The target is a response regulator from an unclassified Psychrosphaera species.

Target sequence: MINLLLVDDDQDDIYFFKQAVKKVALPINLSTYRDGKEICDYLAVNKDCENSIVLLDLNMPGIGGLETLRIIRQSLGLVTLPVLIYTTSKNVKDIEESYKIGASSYIKKLDTINEIAAFLKSVVGFWAIYNRAINT

Starting minibinder sequence: SLKEEVKKVVDVLAEVLKENEGKSPEEIALKFLKKAKKKKLPPELVIPPGMYAYIHAAMSGKPYTKENIEKLLKKARFILENWYKVIEKALQ

In silico complex, binder last:
């Protein structure tokens, strides 16, 4: 079971993601957070993140995605938690700044449920491979 | 040091990619992760470049080629060189 933490204020993006999770029928528990404060409040209390992956939009109201990432890495000290940026921005400065702050990957938002499903399969696939590697 | 461990992770990734050109992303990811574990490299340094390499290859459907390997290694080095600085700041 992978805990997927989607941080995004756009209800259409959330809807598409929920449909893709339902379609792939993989062991994914999807939780959604509307802004950086919500995800940071959650992570401050729930630091057991071993099977968790954060998908973080950069364009959110409030503190925004880059400051959220900074809080996760520096204030909360969650350096092993995978945080994948999932955003519409292709801006080189956003990409570079995200990695400087500690993004695990940078994914441009996908346009279709099938593309999101393929992404979800790749994420689950990597963790399945990782678990096989550490058990041998 | 963390900087030395980063170099080791990049070197292992390069070795596995170059020795397994044309093989599936799944097979390459497994070999990389097994070799990194055998060398006792810290998971926090291994997972980010492994995840980047695997997810992008799996989503594209493209095999690892000589040209793609060099671009991937440049990106992996960039990710890790920023990442160890993030870890150092978190320890302050």
């Amino acid at each position: 079971m992978i805990n997927l933490l989607l941080v995004d204020d756009d209800q259409d993006d959330i809807y598409f993601f929920k449909q893709a999770v339902k379609k792939v029928a993989l062991p994914i528990n999807l939780s959604t957070y509307r802004d950086g404060k919500e995800i940071c409040d959650y992570l401050a209390v729930n630091k057991d993140c071993e099977n968790s992956i954060v998908l973080l939009d950069l364009n959110m109201p409030g503190i925004g995605g880059l400051e959220t990432l900074r809080i996760i890495r520096q204030s909360l000290g969650l350096v092993t938690l995978p945080v994948l940026i999932y955003t519409t921005s292709k801006n080189v400065k956003d990409i570079e700044e995200s990695y400087k702050i500690g993004a695990s990957s940078y994914i441009k938002k996908l346009d279709t449920i099938n593309e999101i499903a393929a992404f979800l399969k790749s994420v689950v696939g990597f963790w399945a491979i990782y678990n096989r590697a550490i058990n041998t | 040091s963390l900087k030395e461990e980063v170099k080791k992770v990049v070197d292992v990734l390069a070795e596995v990619l170059k020795e397994n050109e044309g093989k599936s992303p799944e097979e390459i990811a497994l070999k990389f992760l097994k070799k990194a574990k055998k060398k006792k490299l810290p998971p926090e340094l291994v997972i980010p470049p492994g995840m980047y390499a695997y997810i992008h290859a799996a989503m594209s459907g493209k095999p690892y080629t000589k040209e793609n390997i060099e671009k991937l290694l440049k990106k992996a080095r960039f990710i890790l060189e920023n990442w160890y600085k993030v870890i150092e700041k978190a320890l302050q």

Every structure and every outcome described here is a computer prediction; none has been measured in the laboratory.

What happens when a charged side chain on the binder's helix 2 becomes a large aromatic one, E to F at position 26?

Prediction: the modelled interface deteriorates sharply, and the reference stays as it was. In the reference, the binder's E26 packs against I129 of the target and forms a salt bridge with the target's R132. The mutant yields no pose reliable enough to read its new contacts. Phenylalanine carries no charge, so it cannot pair with R132, and that is a likely part of the cost.

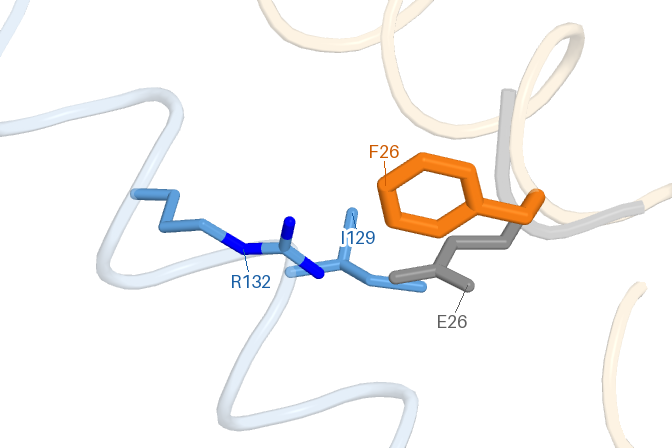
E to F at position 26, laid onto the earlier design's pose, with target residues I129 and R132; the old side chain is gray, the new one orange and the target blue. In every panel, a dashed line is a polar contact in that particular model; the description keeps to bonds found in a majority of the models.

How does the binder respond to more aromatic bulk on helix 3, with L to F at position 45?

Prediction: the modelled interface neither improves nor deteriorates noticeably, so the edit is not carried forward. The binder's L45 has no lasting contact with the target, and F45 finds none either. Elsewhere, the binder's I87 picks up packing against the target's V79, with no visible benefit overall. A side chain that doesn't meet the target probably has little direct say in binding.

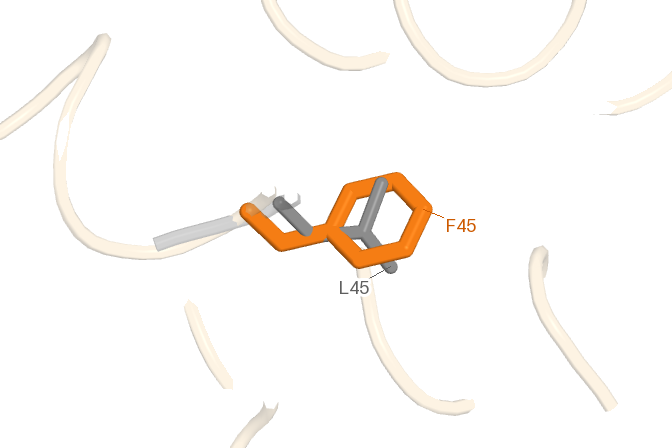
L to F at position 45, where no target residue is close enough to be drawn.

Can the binder's position 26 keep a polar side chain of similar size but give up its charge, E to Q?

Prediction: the modelled interface deteriorates, and the reference keeps its glutamate. The starting contacts are again packing on the target's I129 and a salt bridge to R132. Here too the mutant's pose is too uncertain to say what Q26 touches. Since glutamine is close to glutamate in size, the missing negative charge opposite R132 is the natural suspect.

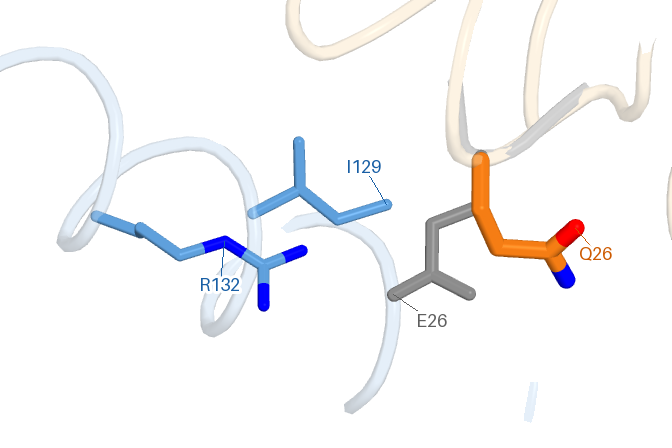
E to Q at position 26, with target residues I129 and R132.

Does the hydroxyl group on a helix 3 tyrosine matter, if Y becomes F at position 54?

Prediction: the modelled interface holds level, and the reference is unchanged. The binder's Y54 lies against S122, G125, F126 and I129 of the target, and F54 packs on the same residues. The two side chains share an aromatic ring and differ only by the hydroxyl, so the ring probably does most of the work here.

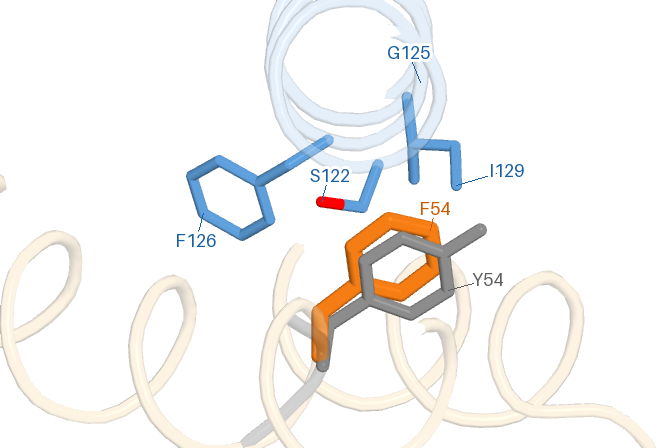
Y to F at position 54, with target residues S122, G125, F126 and I129.

On helix 2, what if a long charged side chain becomes a long uncharged one, K to M at position 37?

Prediction: the modelled interface stays about where it was, and the edit is not adopted. The binder's K37 packs on the target's I134 and its side chain hydrogen-bonds to the backbone of I134 and T136. M37 gives up those hydrogen bonds but packs on Y130, A133 and I134. The extra nonpolar contact may roughly pay for the lost polar ones.

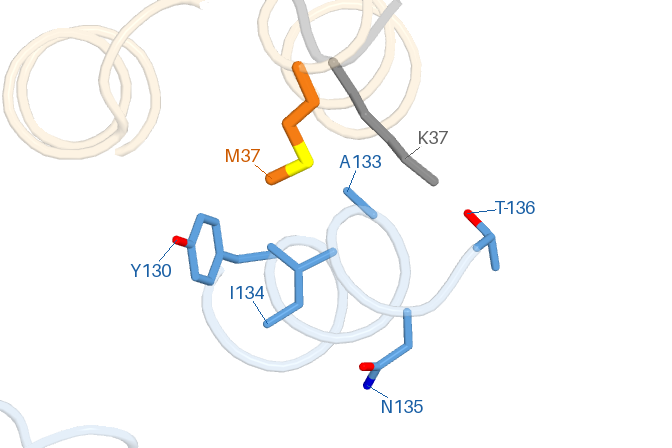
K to M at position 37, with target residues Y130, A133, I134, N135 and T136.

How much does a leucine on helix 2 contribute, if it is cut back from L to A at position 30?

Prediction: the modelled interface deteriorates, and leucine stays in the reference. The binder's L30 packs on I129, R132 and A133 of the target, whereas A30 only grazes I129. The neighbouring K34 of the binder also loses its packing on A133. Alanine is probably too small to fill the space that leucine occupies.

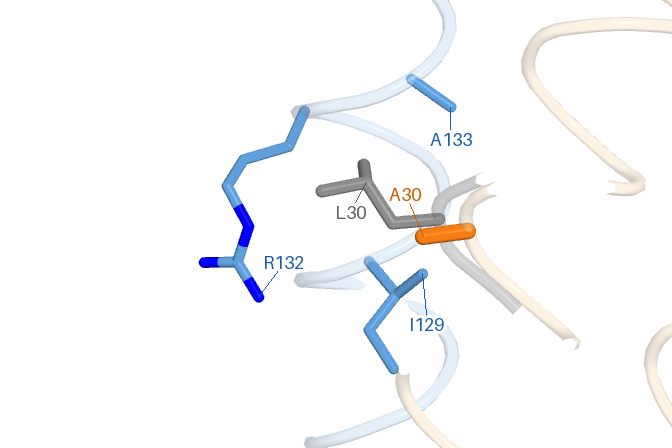
L to A at position 30, with target residues I129, R132 and A133.

Back at the binder's position 37, does a branched nonpolar side chain serve, K to I?

Prediction: this mutant's modelled interface deteriorates, so lysine remains. I37 packs on the target's A133 and I134 but makes none of the hydrogen bonds to the backbone of I134 and T136 that K37 makes. Farther away, the binder's L33 loses F126, M51 loses W127 and I55 loses F119. Isoleucine is shorter than either lysine or methionine, which may leave it less able to make up for the missing hydrogen bonds.

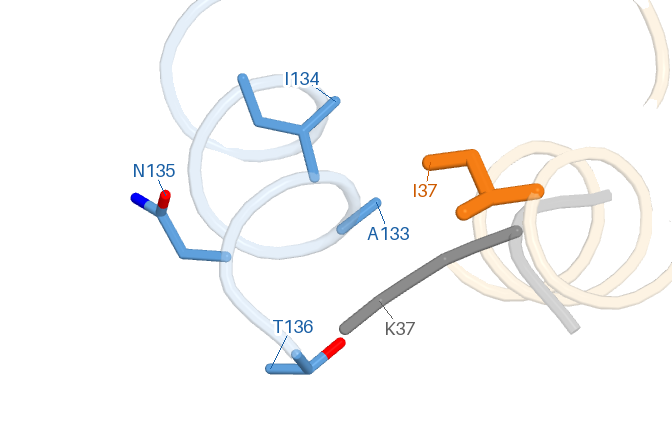
K to I at position 37, with target residues A133, I134, N135 and T136.

What does a larger, more polar ring do on helix 2, with A to H at position 29?

Prediction: the modelled interface deteriorates, and the reference keeps its alanine. The binder's A29 packs on the target's I129; H29 reaches both I129 and F126. K37 gains a hydrogen bond to the backbone of A133 and L33 gains packing on A133, but L33 loses F126 and M51 loses W127. Histidine's polarity may suit this nonpolar patch poorly, even though the side chain itself touches more of it.

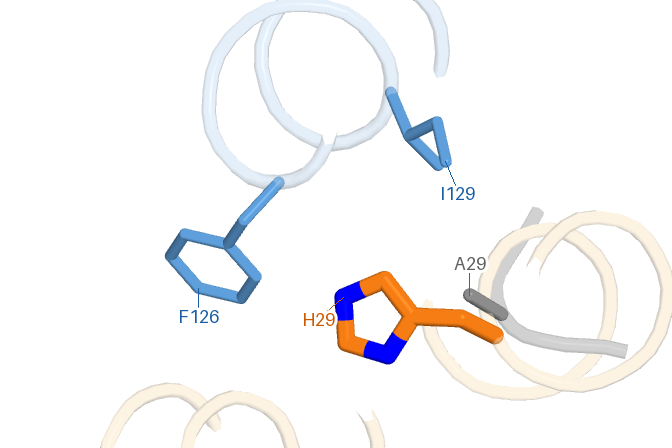
A to H at position 29, with target residues F126 and I129.

And if the added bulk at the binder's position 29 is nonpolar instead, A to L?

Prediction: the modelled interface improves, and this mutant becomes the new reference. L29 packs on F126 and I129 of the target, where A29 met only I129. The binder's L33 shifts its packing, gaining A133 and losing F126. Histidine touches the same pair of target residues without the benefit, so leucine's greasy character, and not just its size, seems to be what helps.

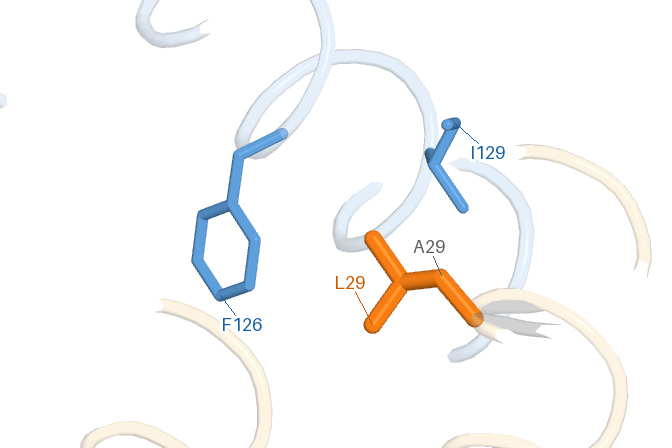
A to L at position 29, with target residues F126 and I129.

With L29 now in the reference, what follows from removing a large aromatic side chain on helix 4, W to A at position 83?

Prediction: the modelled interface improves again, and the reference now carries both L29 and A83. The binder's W83 packs on R73, V79 and G102 of the target, while A83 has no lasting contact of its own. Around it, the binder's E44 gains packing on V79, M51 on I53 and V86 on I101, although I47 loses W127 and F78 loses E96. Removing the bulky ring may let its neighbours settle better, but the contacts alone don't prove it.

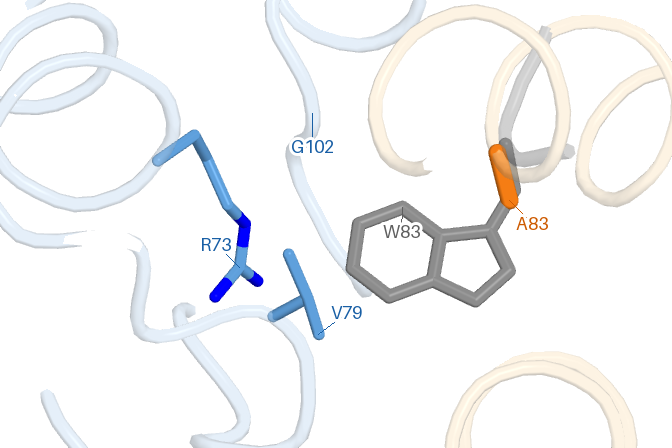
W to A at position 83, with target residues R73, V79 and G102.

Farther along helix 4, is there room for a bigger nonpolar side chain, A to L at position 90?

Prediction: the modelled interface deteriorates sharply, and A90 stays. That alanine makes only slight contact with the target's R73, Q74 and V79; L90 packs properly on V79. Yet the binder's M51 loses I53 and V86 loses G102, while F78 regains E96. Leucine's extra size may crowd this spot and disturb the fit around it.

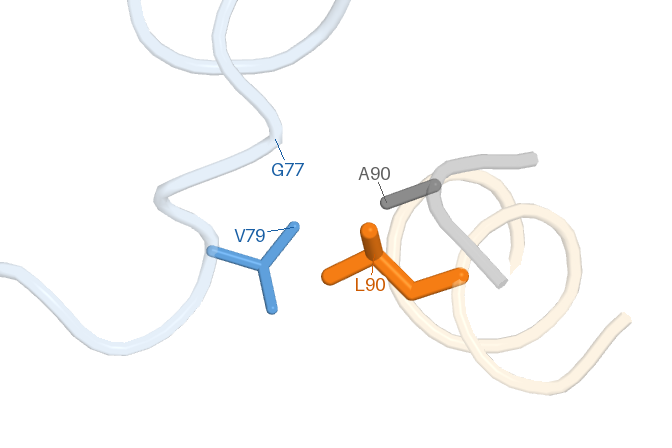
A to L at position 90, with the old binder laid onto the new pose and target residues G77 and V79.

How does the same helix take a negative charge in place of a nonpolar side chain, V to E at position 86?

Prediction: this is a large setback for the modelled interface, and the reference is untouched. The binder's V86 packs on R73, I101 and G102 of the target, and its backbone hydrogen-bonds to Q74. E86 merely brushes Q74 and V79, and the binder's N82 loses its packing on Y99. A charged side chain is probably a poor replacement for valine beside I101, even with the positive R73 nearby.

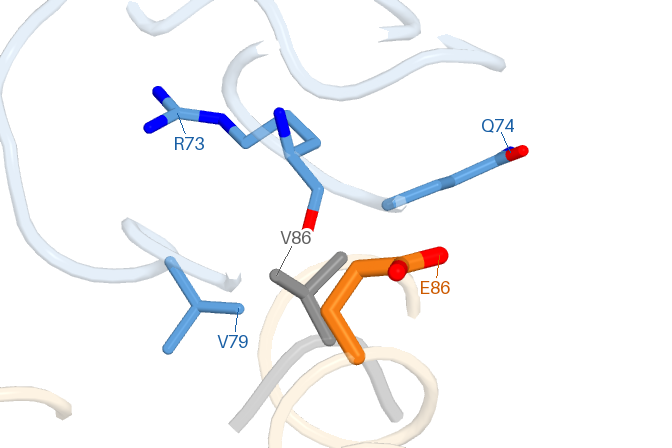
V to E at position 86, with the old binder laid onto the new pose and target residues R73, Q74 and V79.

Can a smaller, more polar ring replace phenylalanine on helix 4, F to H at position 78?

Prediction: the modelled interface deteriorates by a wide margin, and phenylalanine is retained. The binder's F78 packs on the target's Y99. H78 loses that partner and makes only light contact with E96. Histidine is less greasy than phenylalanine, which probably makes it a weaker match for an aromatic neighbour like Y99.

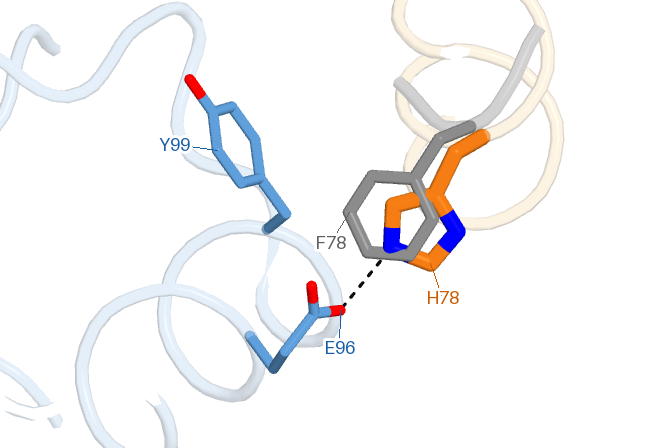
F to H at position 78, with target residues E96 and Y99.

What if the charge is reversed near the start of helix 4, K to E at position 75?

Prediction: the modelled interface deteriorates, so the lysine stays. The binder's K75 packs on the target's Y99, and E75 keeps no lasting contact with the target. Glutamate is shorter than lysine as well as opposite in charge; either difference could explain the loss, and this edit can't separate them.

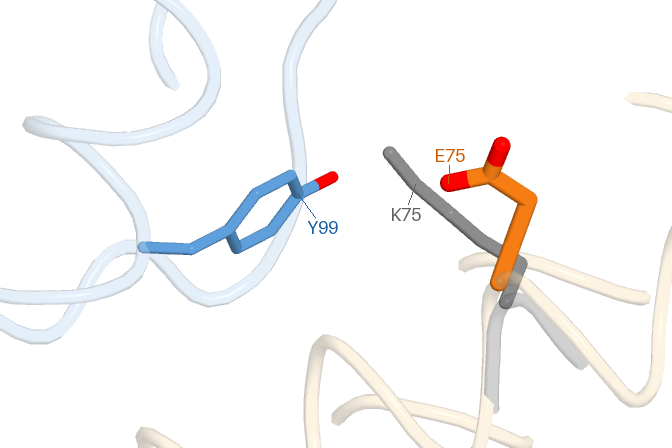
K to E at position 75, with target residue Y99.

Does the binder's helix 4 tolerate a smaller, more polar side chain, I to T at position 87?

Prediction: the modelled interface deteriorates, and the reference keeps I87. That isoleucine packs on V79 of the target, a contact T87 reduces to a light touch. The binder's M51 also loses I53 and W127, and K75 loses Y99, while F78 gains E96. Threonine offers less nonpolar surface, a likely reason for its weaker hold on V79.

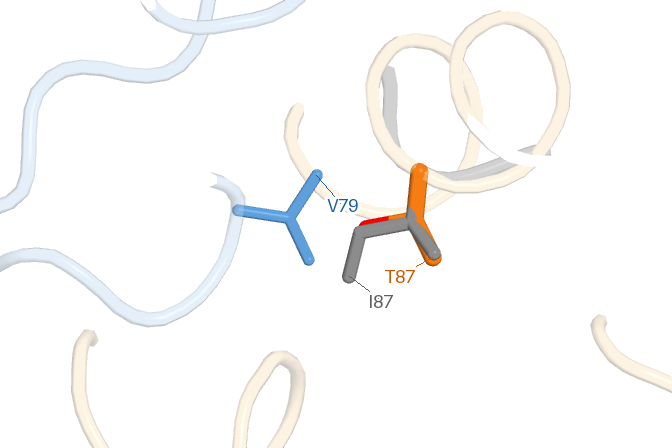
I to T at position 87, with target residue V79.

Back on helix 2, is a slightly shorter nonpolar side chain enough, L to V at position 30?

Prediction: the modelled interface deteriorates, and L30 stays. In the current reference it packs on the target's I129 and A133; V30 makes only light contact with I129 and R132. The binder's K34 loses A133 and M51 loses I53, while F78 gains E96. Valine is nonpolar too, so reach seems to matter here, in line with the loss seen for alanine.

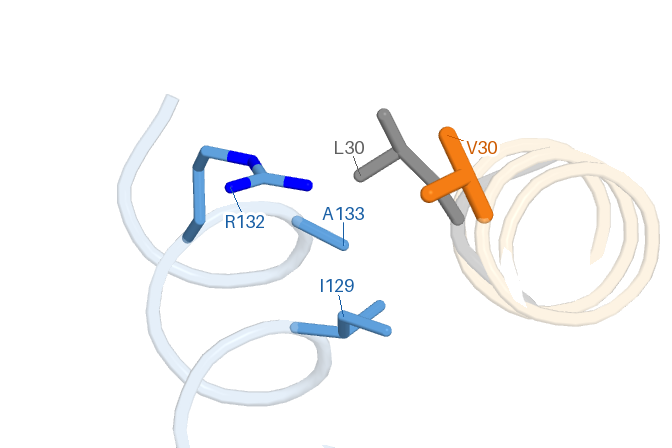
L to V at position 30, with target residues I129, R132 and A133.

The best design overall is therefore the reference with A to L at position 29 and W to A at position 83. Its modelled interface is a large improvement on the starting design's, and its predicted pose is a confident one.

Final binder sequence: SLKEEVKKVVDVLAEVLKENEGKSPEEILLKFLKKAKKKKLPPELVIPPGMYAYIHAAMSGKPYTKENIEKLLKKARFILENAYKVIEKALQ

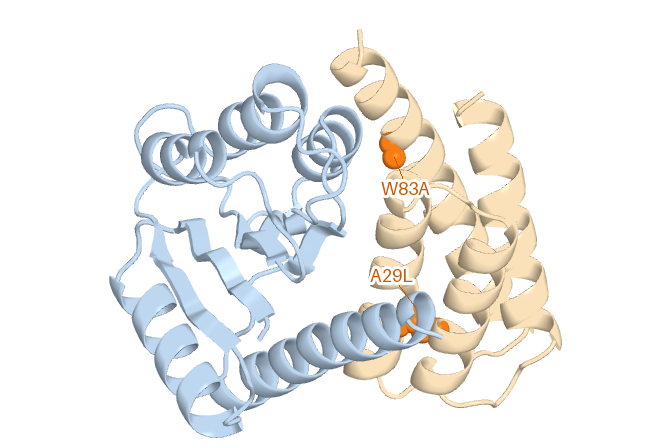
The whole final complex, with the target pale blue, the binder pale orange and the side chains that differ from the start as orange spheres.

What does this target want from a binder? On helix 2, the predictions favor leucine at positions 29 and 30, facing the nonpolar surface around F126, I129 and A133. Alanine and histidine do less well at 29, and alanine and valine do less well at 30. Position 26 favors glutamate over glutamine or phenylalanine. Its charge near R132 is a plausible reason, though the final model shows E26 packing on I129 without the salt bridge. Position 37 accepts lysine or methionine, but not isoleucine, so a long side chain looks safest.

On helix 3, an aromatic ring suits position 54, with or without its hydroxyl, and position 45 is indifferent to the one edit tried. I47, M51, I55 and M59 also pack on the target in the final model, but no edit tests them directly.

On helix 4, the predictions favor phenylalanine at 78 and lysine at 75, both against Y99, along with valine at 86 beside I101 and isoleucine at 87 against V79. Small side chains are favored at 83 and 90. The things to avoid are a negative charge at 75 or 86, polar replacements at 78 or 87, and extra bulk at 90. An added contact is no guarantee of a better interface: H29 and L90 both gain packing on the target, and both are predicted to do worse.